# Side-chain substitutions in a minibinder for 7,8-dihydroneopterin aldolase

The target is 7,8-dihydroneopterin aldolase, an enzyme of folate biosynthesis. The site for this 66-residue minibinder spans a helix, neighboring strands and a proline-containing loop, and it mixes charged, polar and hydrophobic side chains.

Target sequence: MTDRLRLMNLVFHAYHGLLPEEERLGQRFEVDVELLLDLAAAGRADEPQLTVDYTDALALVEQIVTQRRFGLVEALAEALAEGIRQRFSTLEGVIIRVRKPNPPVATTFDGLEVEIERRWAPS

Starting binder: GELKAEDVEIRAIDKNGNELDVDVSELLEDAASLLSKTGLESYNLDPPPSYRKKGVVRFEVTVKRR

Backbone model:
């Protein structure tokens, strides 16, 4: 079992979606990020260099969600995973969840969620 | 048929469930187009940040009775 640092339920108003009206009106998006890494060394030594700076991760997620636009939530999730991989080379992987809680459909439900997991060979 | 801006109503709702008097005219055309394309008679539109600053937490978009 790999240790995790979780960023839970980041909330954005963003313009992703296939419908032009989604691109113009926007909607709420919710994002979870789980950074997969060994936290033991940082925790034992109390040294910030031995973990990831989660404020950098928060800023990166906001940048991708708010400054780029995708038709598919799957594409947004993939872009988030790739951005995190490039920024934090020491991670063993990442789990991304992207939610549209209020999609423009007739069904009454809590919305949709895509979850992806990407794991990497150590560099 | 296709819905126009005049065929839809948007109610701005605050955190207490009360209706706010907010200018929604810029949203009407896209809201009508969305209802037309989806076949929905109503839906909840998430407010952009400028409306959230005015206290809006939810827009109720509905097709007007004729």
């Amino acid at each position: 079992m790999t240790d995790r640092l979780r960023l839970m339920n980041l909330v954005f108003h963003a313009y992703h979606g296939l419908l032009p009206e989604e691109e113009r009106l926007g909607q709420r998006f919710e994002v979870d990020v789980e950074l997969l890494l060994d936290l033991a060394a940082a925790g034992r030594a109390d040294e910030p260099q031995l973990t990831v700076d989660y404020t950098d991760a928060l800023a990166l997620v906001e940048q991708i969600v708010t400054q780029r636009r995708f038709g598919l939530v799957e594409a947004l999730a993939e872009a988030l995973a790739e951005g995190i991989r490039q920024r934090f080379s020491t991670l063993e992987g990442v789990i991304i969840r992207v939610r549209k809680p209020n999609p423009p459909v007739a069904t009454t439900f809590d919305g949709l969620e895509v979850e992806i997991e990407r794991r990497w060979a150590p560099s | 048929g296709e819905l126009k801006a005049e065929d839809v109503e948007i109610r701005a709702i605050d955190k207490n469930g009360n209706e706010l008097d907010v200018d929604v005219s810029e949203l009407l055309e896209d809201a009508a187009s969305l209802l037309s394309k989806t076949g929905l008679e109503s839906y909840n539109l998430d407010p952009p940040p400028s409306y959230r600053k005015k206290g809006v937490v939810r827009f109720e978009v509905t097709v007007k009775r004729r």

Nothing here has been measured: the structures and the binding outcomes are all predictions. Each round makes one or more substitutions in the incumbent, the best binder so far, and is judged against it.

## Round 1: D30K

With D30K, predicted affinity falls sharply. D30, on the binder's first helix, forms a salt bridge with target R24 and rests against target L25. Lysine reverses the charge, probably repelling the arginine, and the variant cannot be placed reliably on the target.

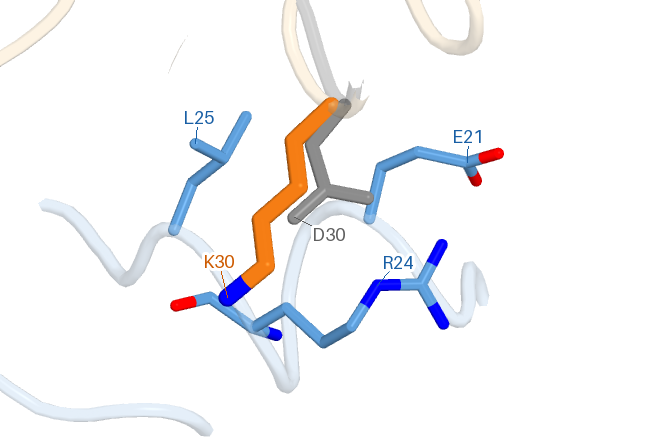
D30K laid onto the incumbent's pose near target E21, R24 and L25, with the old side chain gray, the new one orange and target residues blue. The close-ups each come from a single predicted structure, whose polar contacts are dashed; the text goes by what most predictions agree on, which may be fewer bonds.

## Round 2: D30K+Y43M

D30K+Y43M is predicted to bind far worse. Besides reversing the charge again, it removes an aromatic ring on the binder's second strand that lies against target P104. No dependable binding mode emerges. Since D30K does that alone, the round says little about methionine.

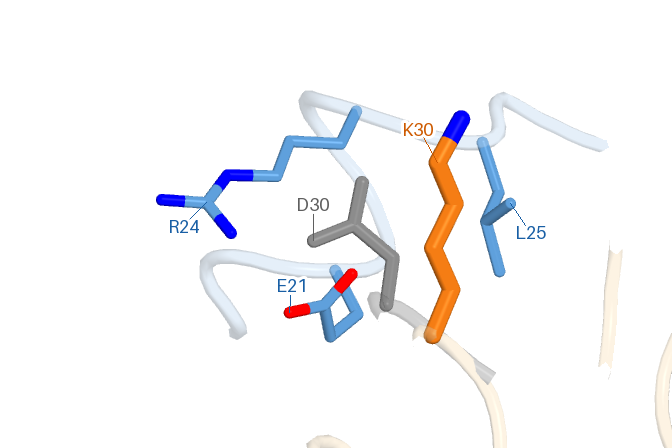
D30K beside target E21, R24 and L25.

## Round 3: L34R+R52G

L34R+R52G is computed to be strongly unfavorable. Binder L34, on the first helix, sits against target E21 and P104, while R52, on the binder's second helix, has no lasting contact. The variant's placement is uncertain. Arginine may be costly to bury where leucine fits, and glycine may loosen its helix, but the effects cannot be separated.

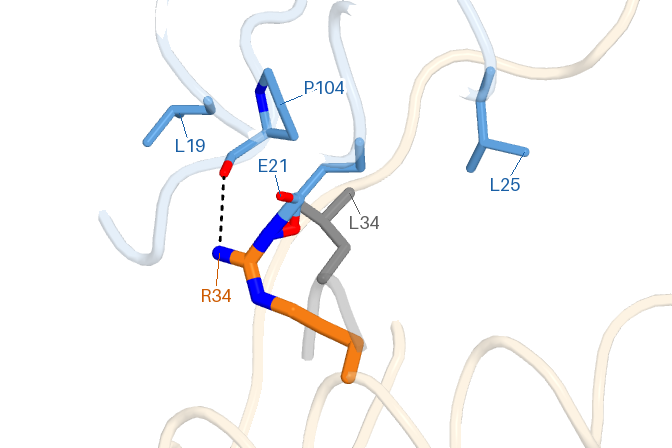
L34R among target L19, E21, L25 and P104.

## Round 4: S33N+P48Y

The modelled interface deteriorates with S33N+P48Y. On the binder's first helix, S33 hydrogen-bonds to target E21; asparagine stays in contact but loses the bond. In a binder loop, Y48 keeps proline's contact with target H13 and also reaches L25. The lost bond may outweigh that extra surface, though either substitution could be responsible.

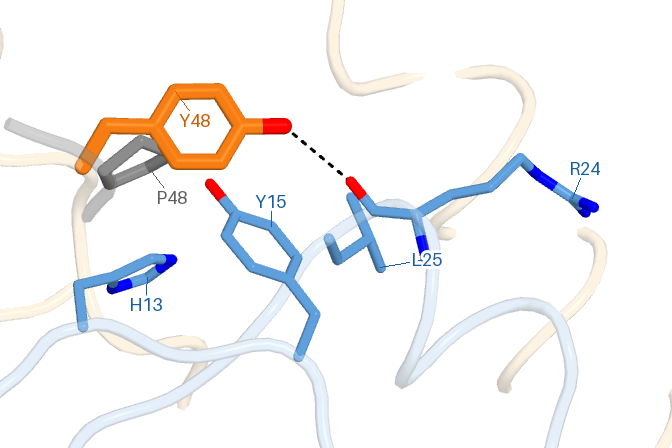
P48Y with target H13, Y15, R24 and L25.

## Round 5: D30Y+L40E

D30Y+L40E is expected to hurt badly. Tyrosine cannot form the salt bridge to target R24. Glutamate puts a charge at a binder loop position where leucine covers target P104, V105 and A106, a hydrophobic patch. Either mismatch could explain why no convincing complex is found.

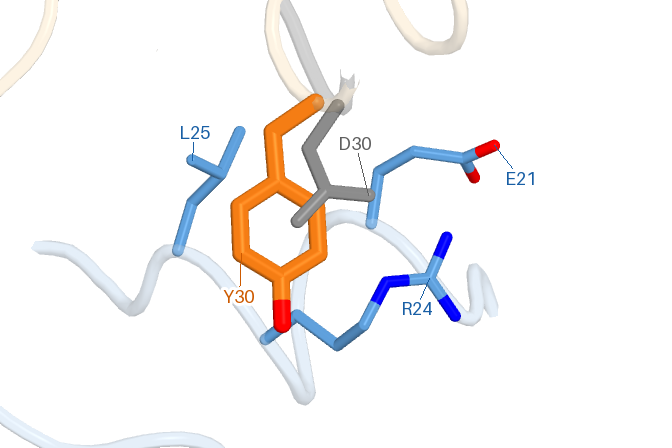
D30Y superimposed on the incumbent's pose, near target E21, R24 and L25.

## Round 6: D46T

D46T is predicted to bind worse. From its binder loop, D46 touches target Q27, R28 and N102, hydrogen-bonding to N102 and to the backbone of R28. Threonine lies against target H13, Q27 and R28 but makes neither bond. Binder Y43 and N44 gain hydrogen bonds with target N102, apparently too little to replace what the carboxylate provides.

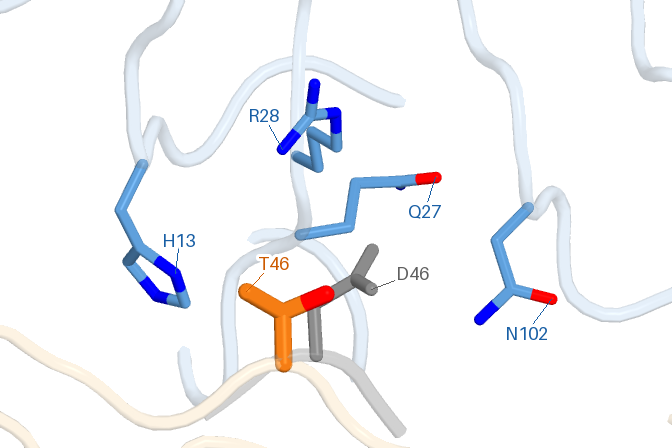
D46T with target H13, Q27, R28 and N102.

## Round 7: K37Y+P48S

With K37Y+P48S, predicted affinity rises, and the variant becomes the incumbent. On the binder's first helix, position 37 trades a salt bridge with target E21 for tyrosine packing against target L19. Binder S48 touches target H13, as proline does.

Other contacts shift too. Binder T38 meets target V105, binder L40 leaves P104 and V105, and binder D46 loses its packing against target N102 while keeping the hydrogen bond. Binder D30 also comes up against the like-charged target E21. These mixed changes offer no clear explanation, and neither substitution can take the credit alone.

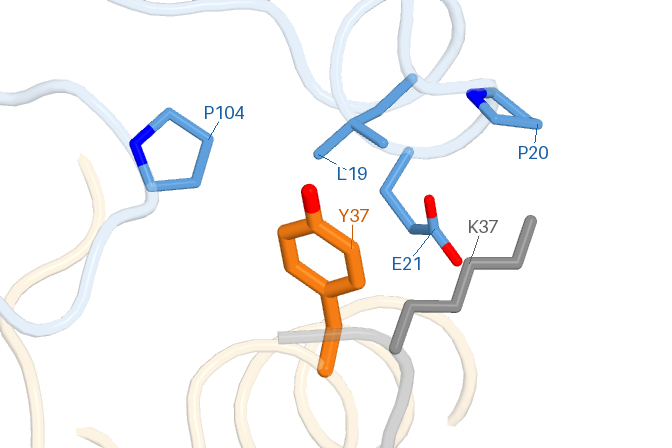
K37Y near target L19, P20, E21 and P104.

## Round 8: D30Q+T38I

D30Q+T38I brings a steep fall in predicted affinity. Glutamine is polar but lacks the charge that pairs with target R24. Further along the binder's first helix, isoleucine replaces a threonine touching target V105. The variant has no trustworthy placement, which fits a need for negative charge at position 30, although T38I may contribute.

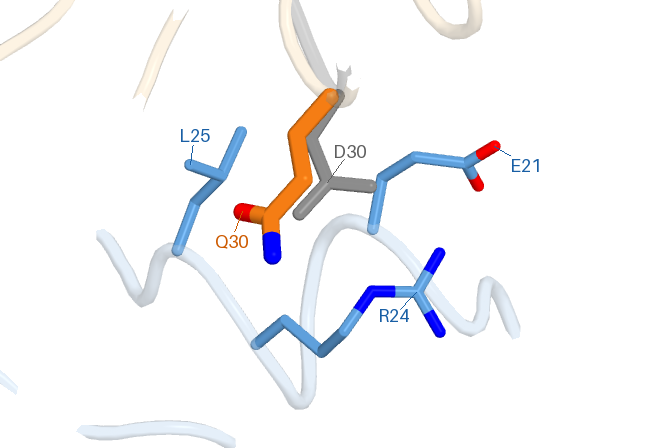
D30Q overlaid on the incumbent's pose beside target E21, R24 and L25.

## Round 9: D30I+L40Y

D30I+L40Y is computed to be highly unfavorable. Isoleucine gives up the salt bridge to target R24, and its branching near the backbone is less than ideal in a helix. Tyrosine adds bulk at binder position 40, where the incumbent's leucine touches only target A106. How this variant would sit is unresolved, so both remain suspects.

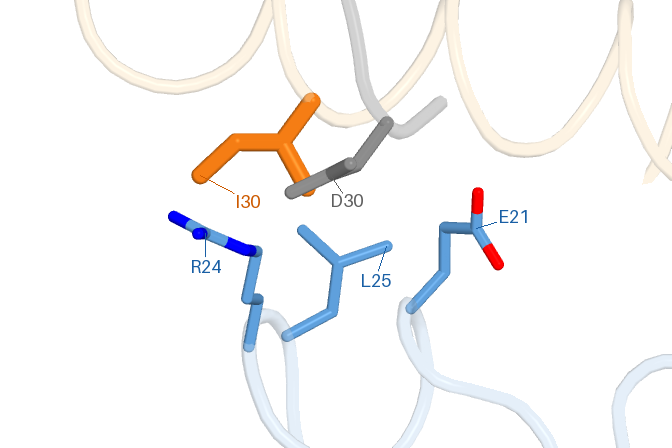
D30I next to target E21, R24 and L25.

## Round 10: D46Y+S48P

The modelled interface deteriorates severely with D46Y+S48P. Binder Y46 spreads across target V11, H13 and R28, and its backbone hydrogen-bonds to H13, but aspartate's bonds to R28 and N102 disappear. The restored binder proline still touches target H13. As in round 6, new contacts seem a poor exchange for aspartate's polar ones, though losing the serine may also matter.

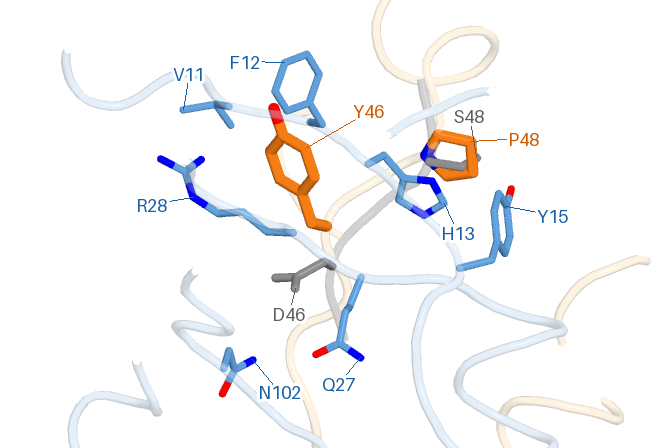
D46Y+S48P with target residues including V11, H13, Q27, R28 and N102.

## Round 11: L27I+L40F

L27I+L40F is predicted to bind much worse. On the binder's first helix, I27 settles against target L25, which leucine only grazes. Binder F40 reaches just target A106, gaining no partner for its larger ring, and the backbone of binder N44 loses a hydrogen bond to target N102. These modest changes do not explain so large a drop.

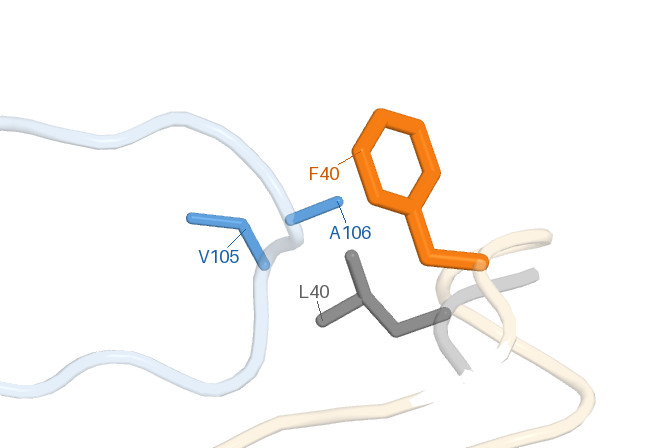
L40F beside target V105 and A106.

## Round 12: K54Q

K54Q leaves predicted affinity essentially unchanged. Neither lysine nor glutamine at this position on the binder's second helix engages the target consistently, which probably explains the indifference. The incumbent stays, keeping K54.

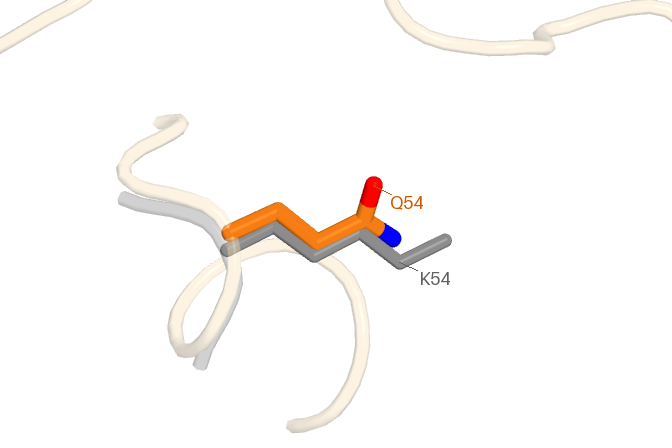
K54Q, with no target residue near enough to be drawn.

## Round 13: L34R+P47Y

L34R+P47Y is expected to hurt greatly. Arginine again replaces the binder leucine that lies against target E21 and P104. Tyrosine replaces a binder loop proline whose backbone hydrogen-bonds to target H13, and whose rigidity may help position that bond. Both L34R variants lack a reliable binding mode, which casts suspicion on arginine without isolating it.

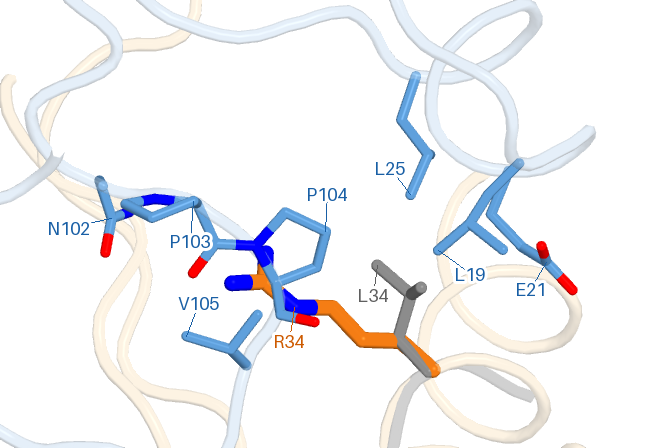
L34R laid onto the incumbent's pose, amid target residues including L19, E21, L25 and P104.

## Round 14: A31L

A31L is computed to be favorable and is carried forward. Alanine, on the binder's first helix, hardly reaches target L25, whereas leucine makes solid contact. A longer hydrophobic side chain that also suits a helix plausibly fills spare room here.

Elsewhere, binder L40 regains target P104 and V105, while binder T38 lets go of V105. Binder D46 gains a hydrogen bond to target H13, and binder D30 no longer crowds the like-charged target E21. The gain belongs to A31L, though some of it may come through these adjustments.

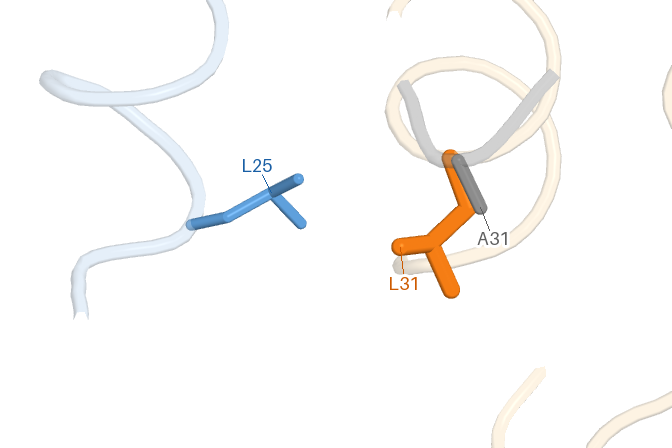
A31L next to target L25.

## Round 15: L34W+Y37F

Predicted affinity falls a long way with L34W+Y37F. Binder W34 keeps target E21 and P104 and adds E22 and L25, while binder F37 holds tyrosine's contact with target L19. However, binder L40 and Y43 both lose target P104. The bulky indole may push its neighbors off that proline, although the missing hydroxyl at position 37 could play a part.

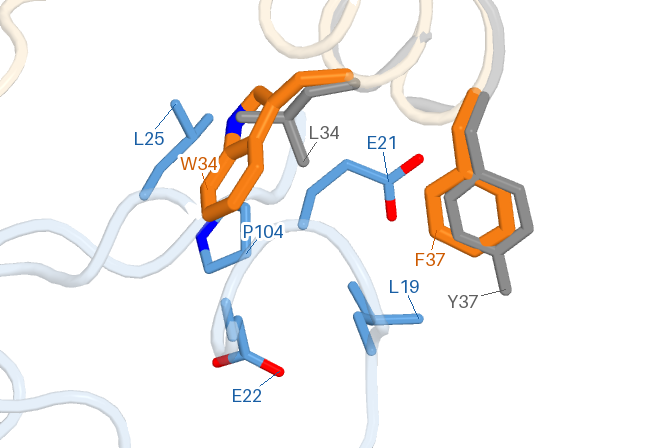
L34W+Y37F with target L19, E21, E22, L25 and P104.

## Round 16: Y37K+L40M

The modelled interface improves with Y37K+L40M, making this the new incumbent. Binder K37 gives up target L19 and restores the original salt bridge to E21. Binder M40 covers target P104, V105 and A106, just as leucine does. The charge pair may help, or flexible methionine may fit the patch more closely; the round cannot distinguish them.

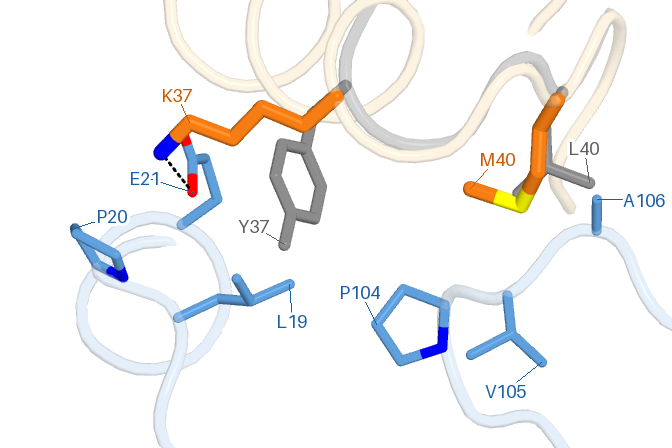
Y37K+L40M near target L19, P20, E21, P104, V105 and A106.

## Round 17: L34Y+D46Y

L34Y+D46Y is predicted to bind far worse. Binder Y34 extends to target L19, E22 and L25 while keeping E21 and P104. Binder Y46 gains target V11 but loses Q27 and the hydrogen bond to H13. Around them, binder M40, Y43 and L45 lose target A106, P104 and L25, respectively. As in round 15, added aromatic bulk seems to gain surface at its neighbors' expense.

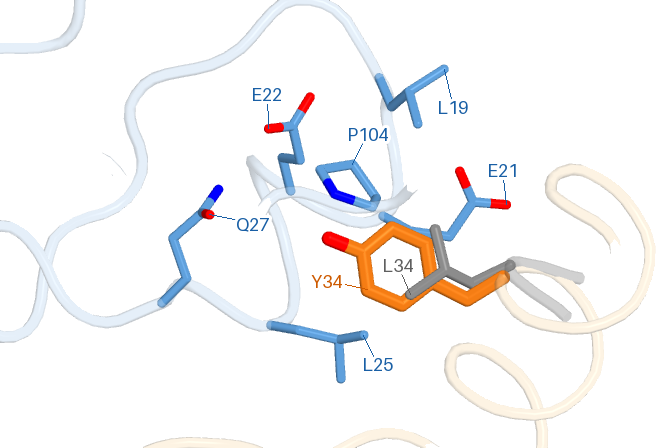
L34Y among target L19, E21, E22, L25, Q27 and P104.

## The final design: A31L+L40M+P48S

The best design overall is the incumbent from round 16. It carries A31L+L40M+P48S, with position 37 back to its original lysine. It is predicted to bind far better than the starting binder, and its interface is modelled with confidence.

Final binder: GELKAEDVEIRAIDKNGNELDVDVSELLEDLASLLSKTGMESYNLDPSPSYRKKGVVRFEVTVKRR

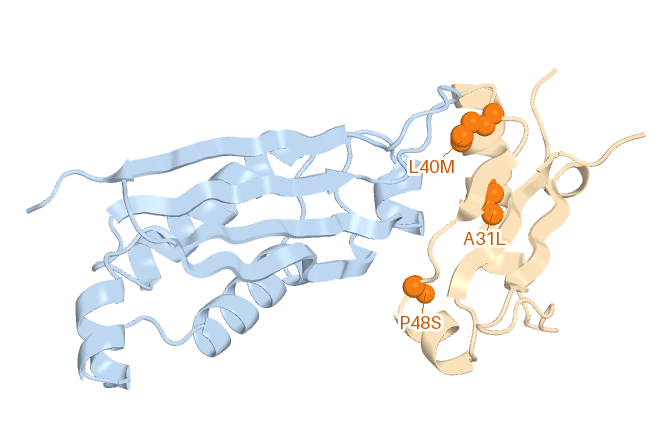
The final complex, with the target pale blue, the binder pale orange and the side chains of A31L+L40M+P48S as orange spheres.

## What this target wants from a binder

Along the binder's first helix, the predictions favor complementary charges and aliphatic packing. Binder D30 pairs with target R24, and every variant replacing it is computed to be much worse. Binder S33 and K37 offer target E21 a hydrogen bond and a salt bridge, although tyrosine at 37 also appears in an improved design. Leucine suits binder position 31, against target L25, and position 34, against target E21 and P104.

On the target's hydrophobic P104–A106 patch, the predictions favor methionine or leucine at binder position 40, with binder Y43 alongside. Against the target strands, they favor aspartate at binder position 46, followed by P47, whose backbone bonds to target H13, and a small residue such as serine at 48.

The clearest things to avoid are reversing the charge of binder D30 and giving up the carboxylate of binder D46. Arginine or aromatics at binder position 34, and glutamate or aromatics at 40, also look unfavorable, though they appear only in paired substitutions. Overall, the predictions favor added bulk where a small side chain falls short of the target, provided the neighboring packing and polar pairings survive.